Interviewer: What is the target?

Designer: Replication factor A protein 3 from Cafeteria roenbergensis, possibly just one domain of it. The binder is a 69-residue minibinder.

Interviewer: The target sequence is MAASGASSGDAAMPAVPRVNGAMLAGHQGKLVTLVGKITSVSGSTLTLEASDSESVTVHLLSDSALASGERPTDFVEIIGMVAEDGSVREQLAAFLPTGGTPFDLATYNEVVCLAADKFAPLFRD

The starting binder is REVKEVRVYYPGEKVEVPSSFKLVKSFPFPASGSSLEVYRDEDDDSIAFVFDRKTSNPNRPRYIVIILN

Predicted structure:
């Protein structure tokens, strides 16, 4: 029963890979973790600049942490399901605690690329 | 850059980064509970990424350290 026990005592869900925008097409129907910068918000829809500078549409939950009145930063982590149109539907999200310094998406993207390719087995659950 | 070394640490093990490396950035990821630290070697152009997957599963790596130069 290897696939069922992801809800608490381990990292988030098994096989929730960290991706950039270019990788989304390869993960349709799957959960992913995106980190990026909010570029616009319209209702329950958010546009995100992913770590590779690709624009990603995110559909927020009605009770999303990103929809609260407090916006301490534009940088966020989003765990969500990739739709067939390439948008991401939030399951869980949070603002990054950047401490007044912009989050370095380019450096983060280096790790994403290494984790997706050369060292993928180490990062998977 | 090229990968010089990868170190893997399991839950309960102490993470070791070479002493010439200094922490330059720390990225906590609150939704996943993971974190990333970035170190730079003050003596050369090397970078170390320390990724904490926050797993308690003793059969899976918790910390993945990638050293590049």
């Amino acid at each position: 029963m290897a696939a069922s026990g992801a809800s608490s005592g381990d990292a988030a869900m098994p096989a929730v890979p960290r991706v950039n925008g270019a990788m989304l097409a390869g993960h349709q129907g799957k959960l992913v973790t995106l980190v990026g910068k909010i570029t616009s918000v319209s209702g329950s829809t958010l546009t995100l600049e992913a770590s590779d500078s690709e624009s990603v549409t995110v559909h927020l939950l009605s009770d999303s942490a990103l929809a609260s009145g407090e916006r301490p930063t534009d940088f966020v982590e989003i765990i969500g399901m990739v739709a067939e149109d390439g948008s991401v539907r939030e399951q869980l999200a949070a603002f990054l605690p950047t401490g007044g310094t912009p989050f370095d998406l380019a450096t983060y993207n280096e790790v994403v690329c290494l984790a997706a390719d050369k060292f993928a087995p180490l990062f998977r659950d | 850059r090229e990968v010089k070394e990868v170190r893997v640490y399991y839950p309960g093990e102490k993470v070791e980064v070479p002493s010439s490396f200094k922490l330059v950035k720390s990225f906590p990821f609150p939704a996943s509970g993971s974190s990333l630290e970035v170190y730079r070697d003050e003596d050369d152009d090397s970078i170390a990424f320390v990724f904490d997957r926050k797993t308690s599963n003793p059969n899976r790596p918790r910390y993945i350290v990638i050293i590049l130069n």

Where do they meet?

Designer: At a largely hydrophobic site spanning the target's helices, strands and loops. Binder strands cover the target's Val111, Leu114, Leu122 and Phe123, while a binder loop reaches its Glu77 and Arg18. Every structure and binding effect here is a computed prediction rather than a measurement.

Interviewer: What does the binder mutant p.Pro28His/p.Phe29Tyr do?

Designer: In strand 2, Pro28 touches the target's Pro97, and Phe29 nestles among its Arg18, Val35, Glu77, Leu96, Phe103 and Tyr108. The mutant comes out behind the starting design in the prediction. His28 retains Pro97, but Tyr29 loses Arg18 and Leu96. The hydroxyl may fit poorly, though either mutation could be responsible.

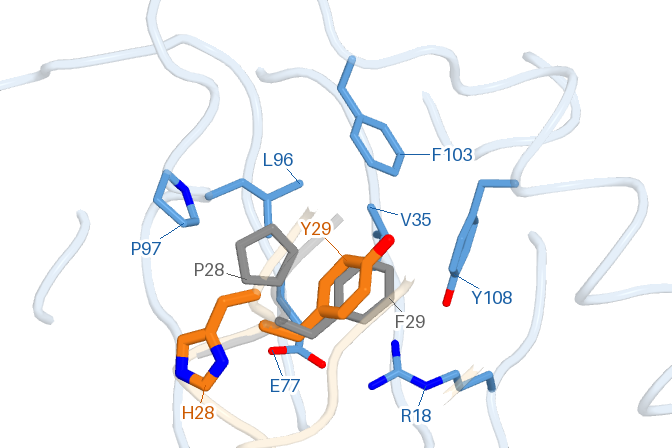
The p.Pro28His/p.Phe29Tyr mutant near target Arg18, Leu96, Pro97 and Phe103, with old side chains gray, new ones orange and target residues blue. In every panel, a dashed line is a polar contact in that particular model; the text follows the consensus of the predictions, so the two can differ.

Interviewer: And p.Ile64Val?

Designer: Ile64, in strand 5, rests against the target's Leu122 and Phe123. The mutation is predicted to be tolerated, without gain. Valine reaches both partners, so one carbon seems dispensable. The starting design remains the current lead.

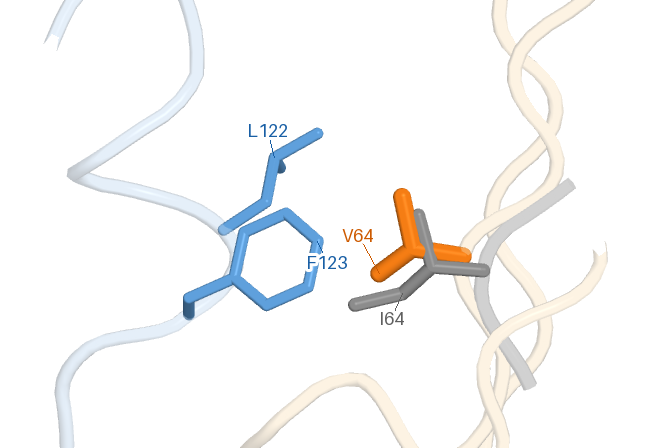
The p.Ile64Val mutation beside target Leu122 and Phe123.

Interviewer: What about p.Ala31Ser/p.Val38Asn?

Designer: Loop residue Ala31 makes a backbone hydrogen bond to the target's Glu77 and also contacts its Ile79, Leu92 and Ala93. Val38, in strand 3, grazes target Thr107. The pair is predicted to be damaging. Ser31 adds hydrogen bonds to the target's backbone but loses Ala93, while Asn38 stays peripheral. Polarity may be costly in these greasy surroundings, though neither mutation is isolated.

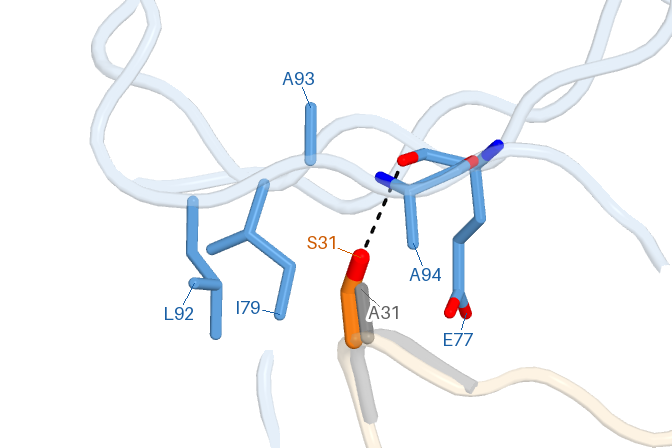
The p.Ala31Ser mutation among target Glu77, Ile79, Leu92, Ala93 and Ala94.

Interviewer: How does p.Phe51Tyr fare?

Designer: Phe51, in strand 4, lies against the target's Arg18 and Phe123. It comes out level in the prediction and is not kept. Tyrosine holds both contacts and hydrogen-bonds to Arg18, but binder Arg53 stops packing against Phe123, perhaps offsetting that gain.

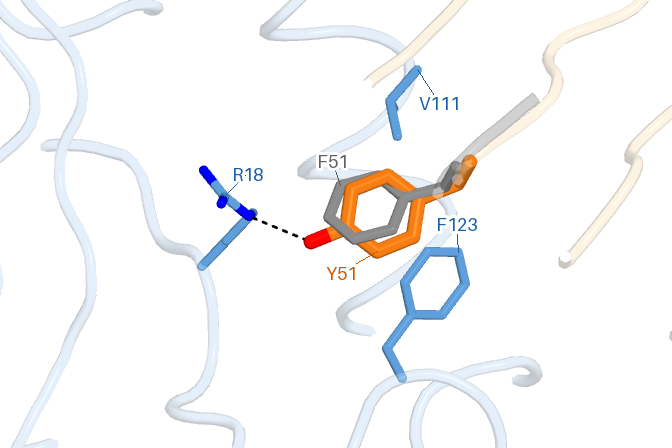
The p.Phe51Tyr mutation with target Arg18, Val111 and Phe123.

Interviewer: And p.Ala31Val/p.Ser32Thr?

Designer: Ala31 faces the target's patch around Ile79 and Leu92, and its loop neighbour Ser32 hydrogen-bonds to target Arg18 and Glu77. This mutant is predicted to be advantageous and becomes the current lead. Val31 additionally reaches Ala94, and Thr32 preserves the hydrogen bonds while packing against Glu77 and Ile79. The extra methyl groups probably fill spare room, though the credit cannot be divided.

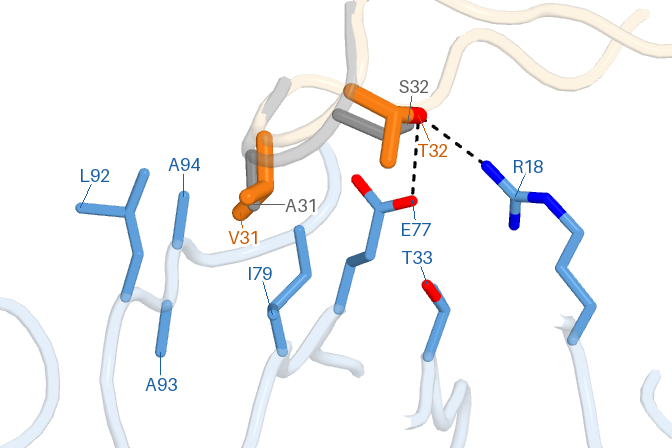
The p.Ala31Val/p.Ser32Thr mutant near target Arg18, Glu77, Ile79 and Ala94.

Interviewer: What happens with p.Phe29Val/p.Leu36Val?

Designer: Phe29 occupies the target pocket lined by Val35, Phe103 and Tyr108, and Leu36, in strand 3, touches target Val111. The prediction puts this mutant far behind the current lead. Val36 keeps its partner, but Val29 only brushes Arg18. A vacated pocket is the likelier cause.

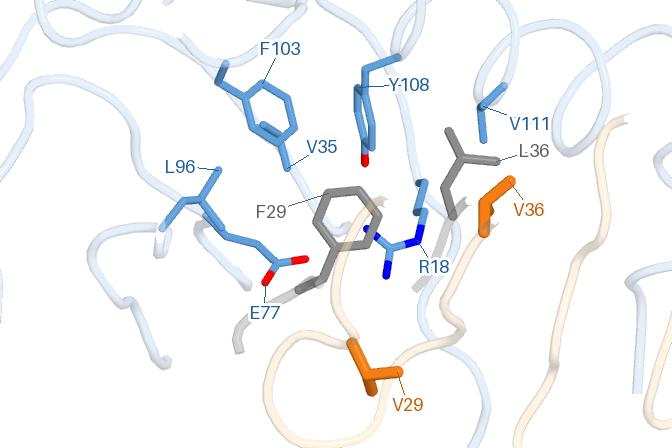
The p.Phe29Val/p.Leu36Val mutant near target Val35, Phe103, Tyr108 and Val111.

Interviewer: And p.Ser56Lys?

Designer: Ser56 sits in a loop with no lasting target contact. Lysine is predicted to be tolerated, but is not adopted. It finds no steady partner either, which probably explains the indifference.

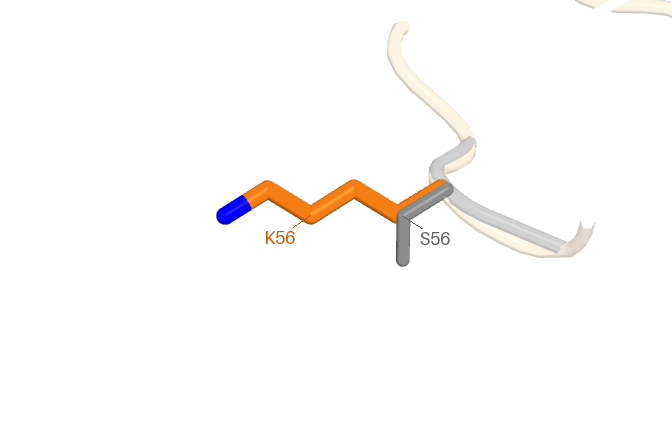
The p.Ser56Lys mutation, with no target residue close enough to draw.

Interviewer: What of p.Val8Ile?

Designer: Val8, in strand 1, meets the target's Leu122. The mutant comes out even in the prediction, so valine stays. Isoleucine touches the same residue, and its added carbon apparently contributes little.

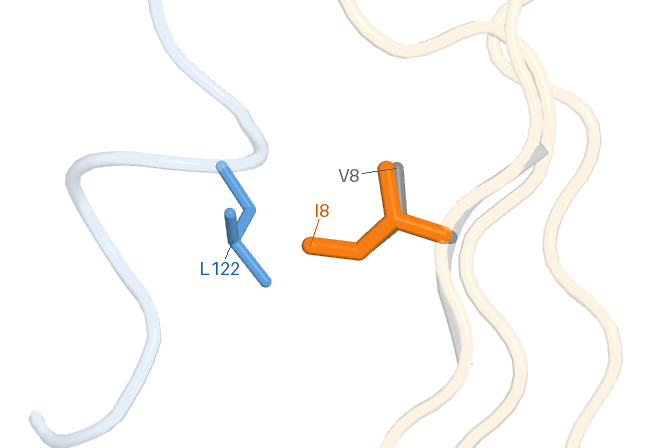
The p.Val8Ile mutation beside target Leu122.

Interviewer: How about p.Asn57Ser/p.Arg60Phe?

Designer: Both are loop positions. Asn57 has no stable partner, whereas Arg60 hydrogen-bonds to the target's backbone at Pro121 and Arg124 and forms a salt bridge with its Asp125. The combination is predicted to be damaging. Ser57 remains unengaged, and Phe60 merely leans on Asp125. Losing all polar bonding there plausibly hurts, although Ser57 could contribute.

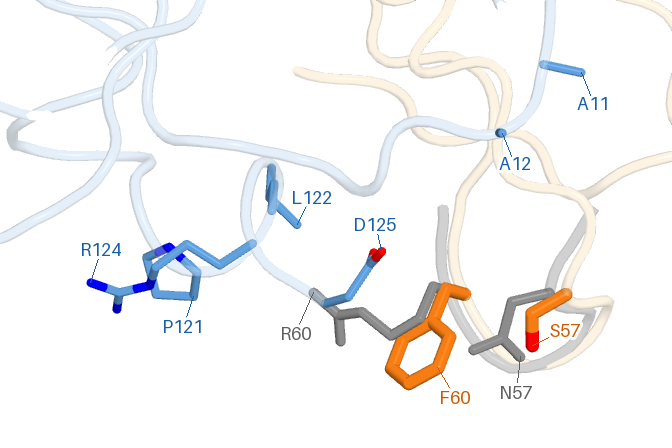
The p.Asn57Ser/p.Arg60Phe mutant near target Pro121, Arg124 and Asp125.

Interviewer: And p.Phe49Lys/p.Ile64Val?

Designer: Phe49, in strand 4, covers Thr107, Glu110, Val111 and Leu114 on a target helix, while Ile64 contacts target Leu122 and Phe123. This pair falls far behind in the prediction. Lys49 trades all its packing for a salt bridge to Glu110. Since Val64 keeps its contacts and is tolerated alone, lysine is the probable cause: an ion pair seems a poor substitute for burying hydrophobic surface.

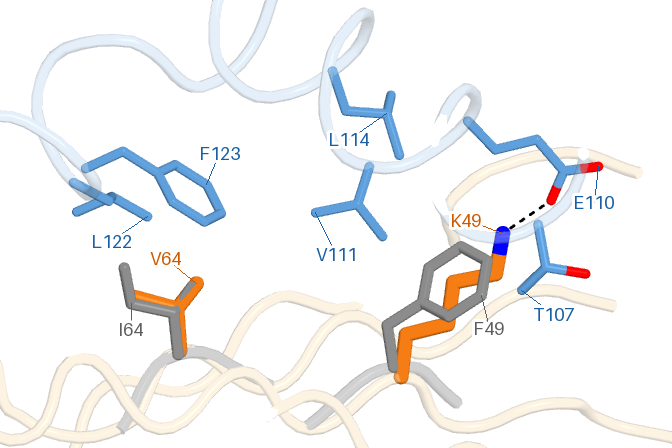
The p.Phe49Lys/p.Ile64Val mutant near target Glu110, Val111, Leu114, Leu122 and Phe123.

Interviewer: What does p.Ile64Ala do?

Designer: It shortens that same side chain facing the target's Leu122 and Phe123, and is predicted to be severely damaging. Ala64 reaches only Leu122, and binder Arg53 also loses hold of Phe123. Valine appears big enough to support this cluster, whereas alanine probably leaves a gap.

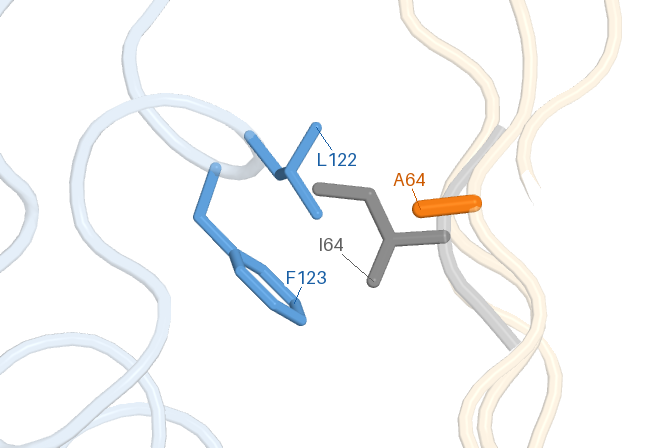
The p.Ile64Ala mutation beside target Leu122 and Phe123.

Interviewer: And p.Val6Tyr/p.Arg60Ser?

Designer: Val6, in strand 1, touches the target's Phe119, and Arg60 bonds to its Pro121, Arg124 and Asp125. Together the mutations are predicted to be tolerated, leaving the current lead unchanged. Tyr6 extends to Leu122, and Ser60 gives up the salt bridge and backbone bonds but hydrogen-bonds to Asp125. A small polar residue may suffice, or tyrosine may mask a loss.

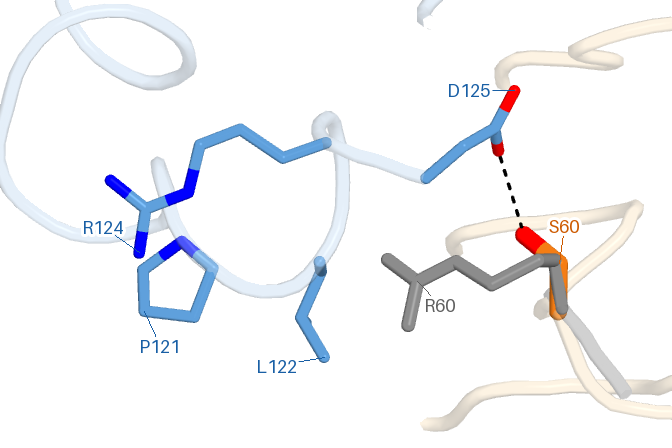
The p.Arg60Ser mutation near target Pro121, Arg124 and Asp125.

Interviewer: What about p.Phe27Tyr?

Designer: Phe27, in strand 2, lies against the target's Phe103 and Asp104. The mutant comes out far ahead in the prediction and takes over as the current lead. Tyrosine has the same partners, so the contacts do not explain the gain. A hydroxyl might suit the polar edge by Asp104, but that is conjecture.

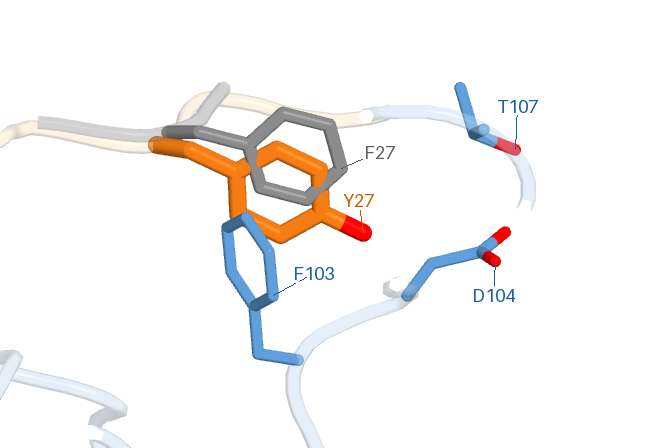
The p.Phe27Tyr mutation with target Phe103, Asp104 and Thr107.

Interviewer: And p.Thr32Leu/p.Ile66Pro?

Designer: Thr32 hydrogen-bonds to the target's Arg18 and Glu77, and Ile66, in strand 5, contacts its Leu114 and Phe119. The prediction is that this pair is highly damaging. Leu32 loses those bonds and retains only Ile79, while Pro66 loses Phe119. Proline also lacks the amide hydrogen used in strand pairing, so both could contribute.

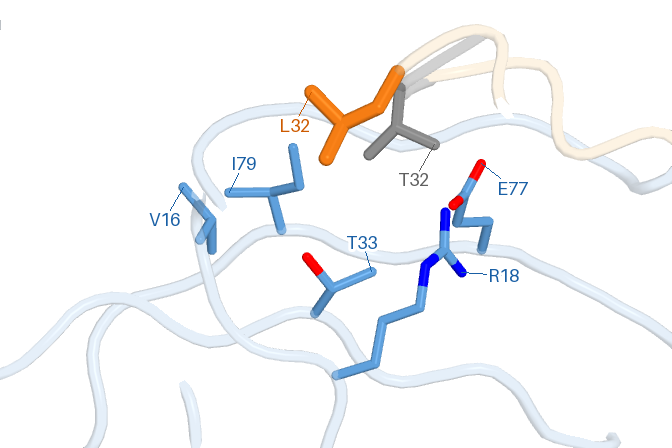
The p.Thr32Leu mutation near target Arg18, Glu77 and Ile79.

Interviewer: How does p.Pro28Glu/p.Ile64Val compare?

Designer: Pro28 rests on the target's Pro97, and Ile64 on its Leu122 and Phe123. The mutant is predicted to be tolerated and is not carried forward. Val64 holds both contacts, while Glu28 only skims Leu96 and Pro97. Proline's packing therefore looks dispensable.

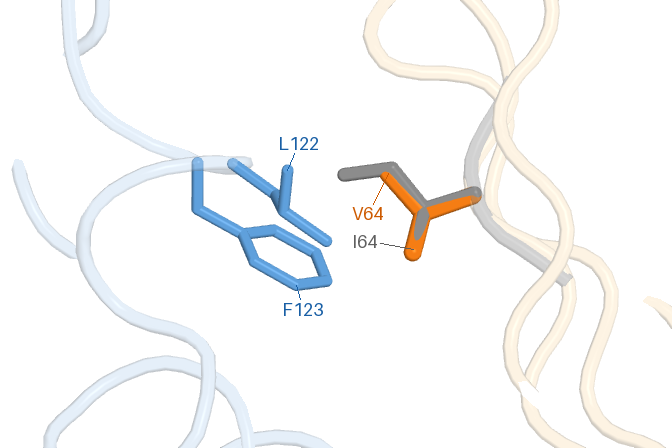
The p.Ile64Val mutation against target Leu122 and Phe123.

Interviewer: And p.Phe29Leu/p.Ser34Lys?

Designer: Phe29 spans the target pocket from Arg18 to Tyr108, and Ser34, in strand 3, has only glancing contact with that arginine. In the prediction, the mutant trails by a wide margin. Leu29 retains just Phe103, and Lys34 hardly reaches Arg18 and Asp125. Hydrophobicity without a broad ring may be insufficient, though lysine near arginine could also be unfavorable.

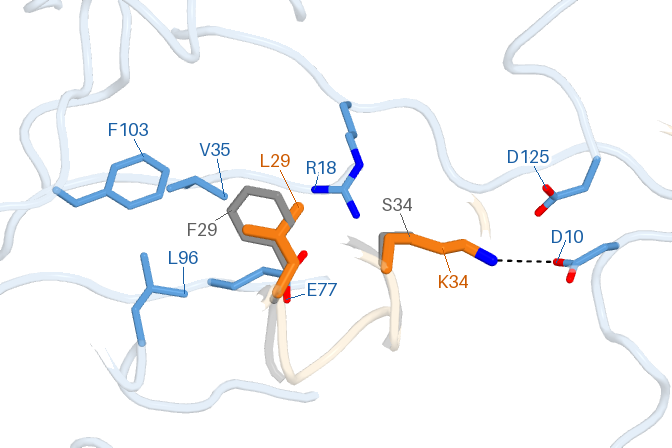
The p.Phe29Leu/p.Ser34Lys mutant near target Arg18, Val35, Phe103 and Asp125.

Interviewer: What about p.Arg1Ile/p.Phe29Ala?

Designer: Arg1, at the binder's flexible-looking tip, grazes the target's Glu110, while Phe29 fills the pocket. Heavy damage is predicted. Ile1 stays marginal, Ala29 scarcely touches Arg18 and Glu77, and the binder shifts position, with its Thr32 losing its bonds to Glu77. This suggests the ring anchors the adjoining loop.

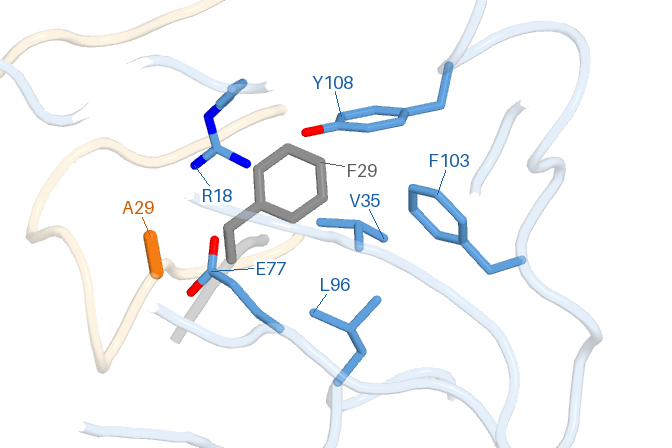
The p.Phe29Ala mutation near target Arg18, Val35, Glu77, Phe103 and Tyr108.

Interviewer: Which design is best overall?

Designer: The one carrying p.Phe27Tyr/p.Ala31Val/p.Ser32Thr, which comes out far ahead of the start in the prediction, with a confidently modelled interface.

Its sequence is REVKEVRVYYPGEKVEVPSSFKLVKSYPFPVTGSSLEVYRDEDDDSIAFVFDRKTSNPNRPRYIVIILN

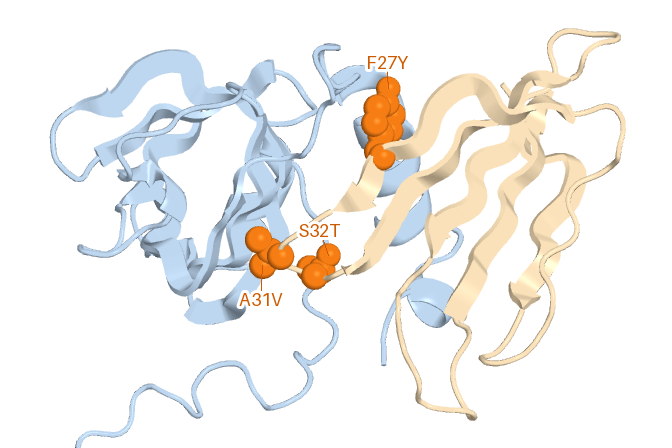
The final complex, target pale blue and binder pale orange, with side chains that differ from the start as orange spheres.

Interviewer: So what does this target want from a binder?

Designer: The predictions favor a hydrophobic face with well-placed polar groups. On the binder, that means phenylalanine at 29 for the pocket, phenylalanine at 49 over the target helix, and isoleucine or valine at 64 against the target's Leu122 and Phe123. They favor tyrosine at 27, and valine at 31 paired with threonine at 32, combining close packing with hydrogen bonds to the target's Arg18 and Glu77. Position 51 accepts phenylalanine or tyrosine, and 60 seems to suit a polar partner for target Asp125.

They disfavor charge at 49 and alanine at 64. Every mutant replacing Phe29 also falls behind, as does the one combining leucine at 32 with proline at 66, although those mutations are never seen alone.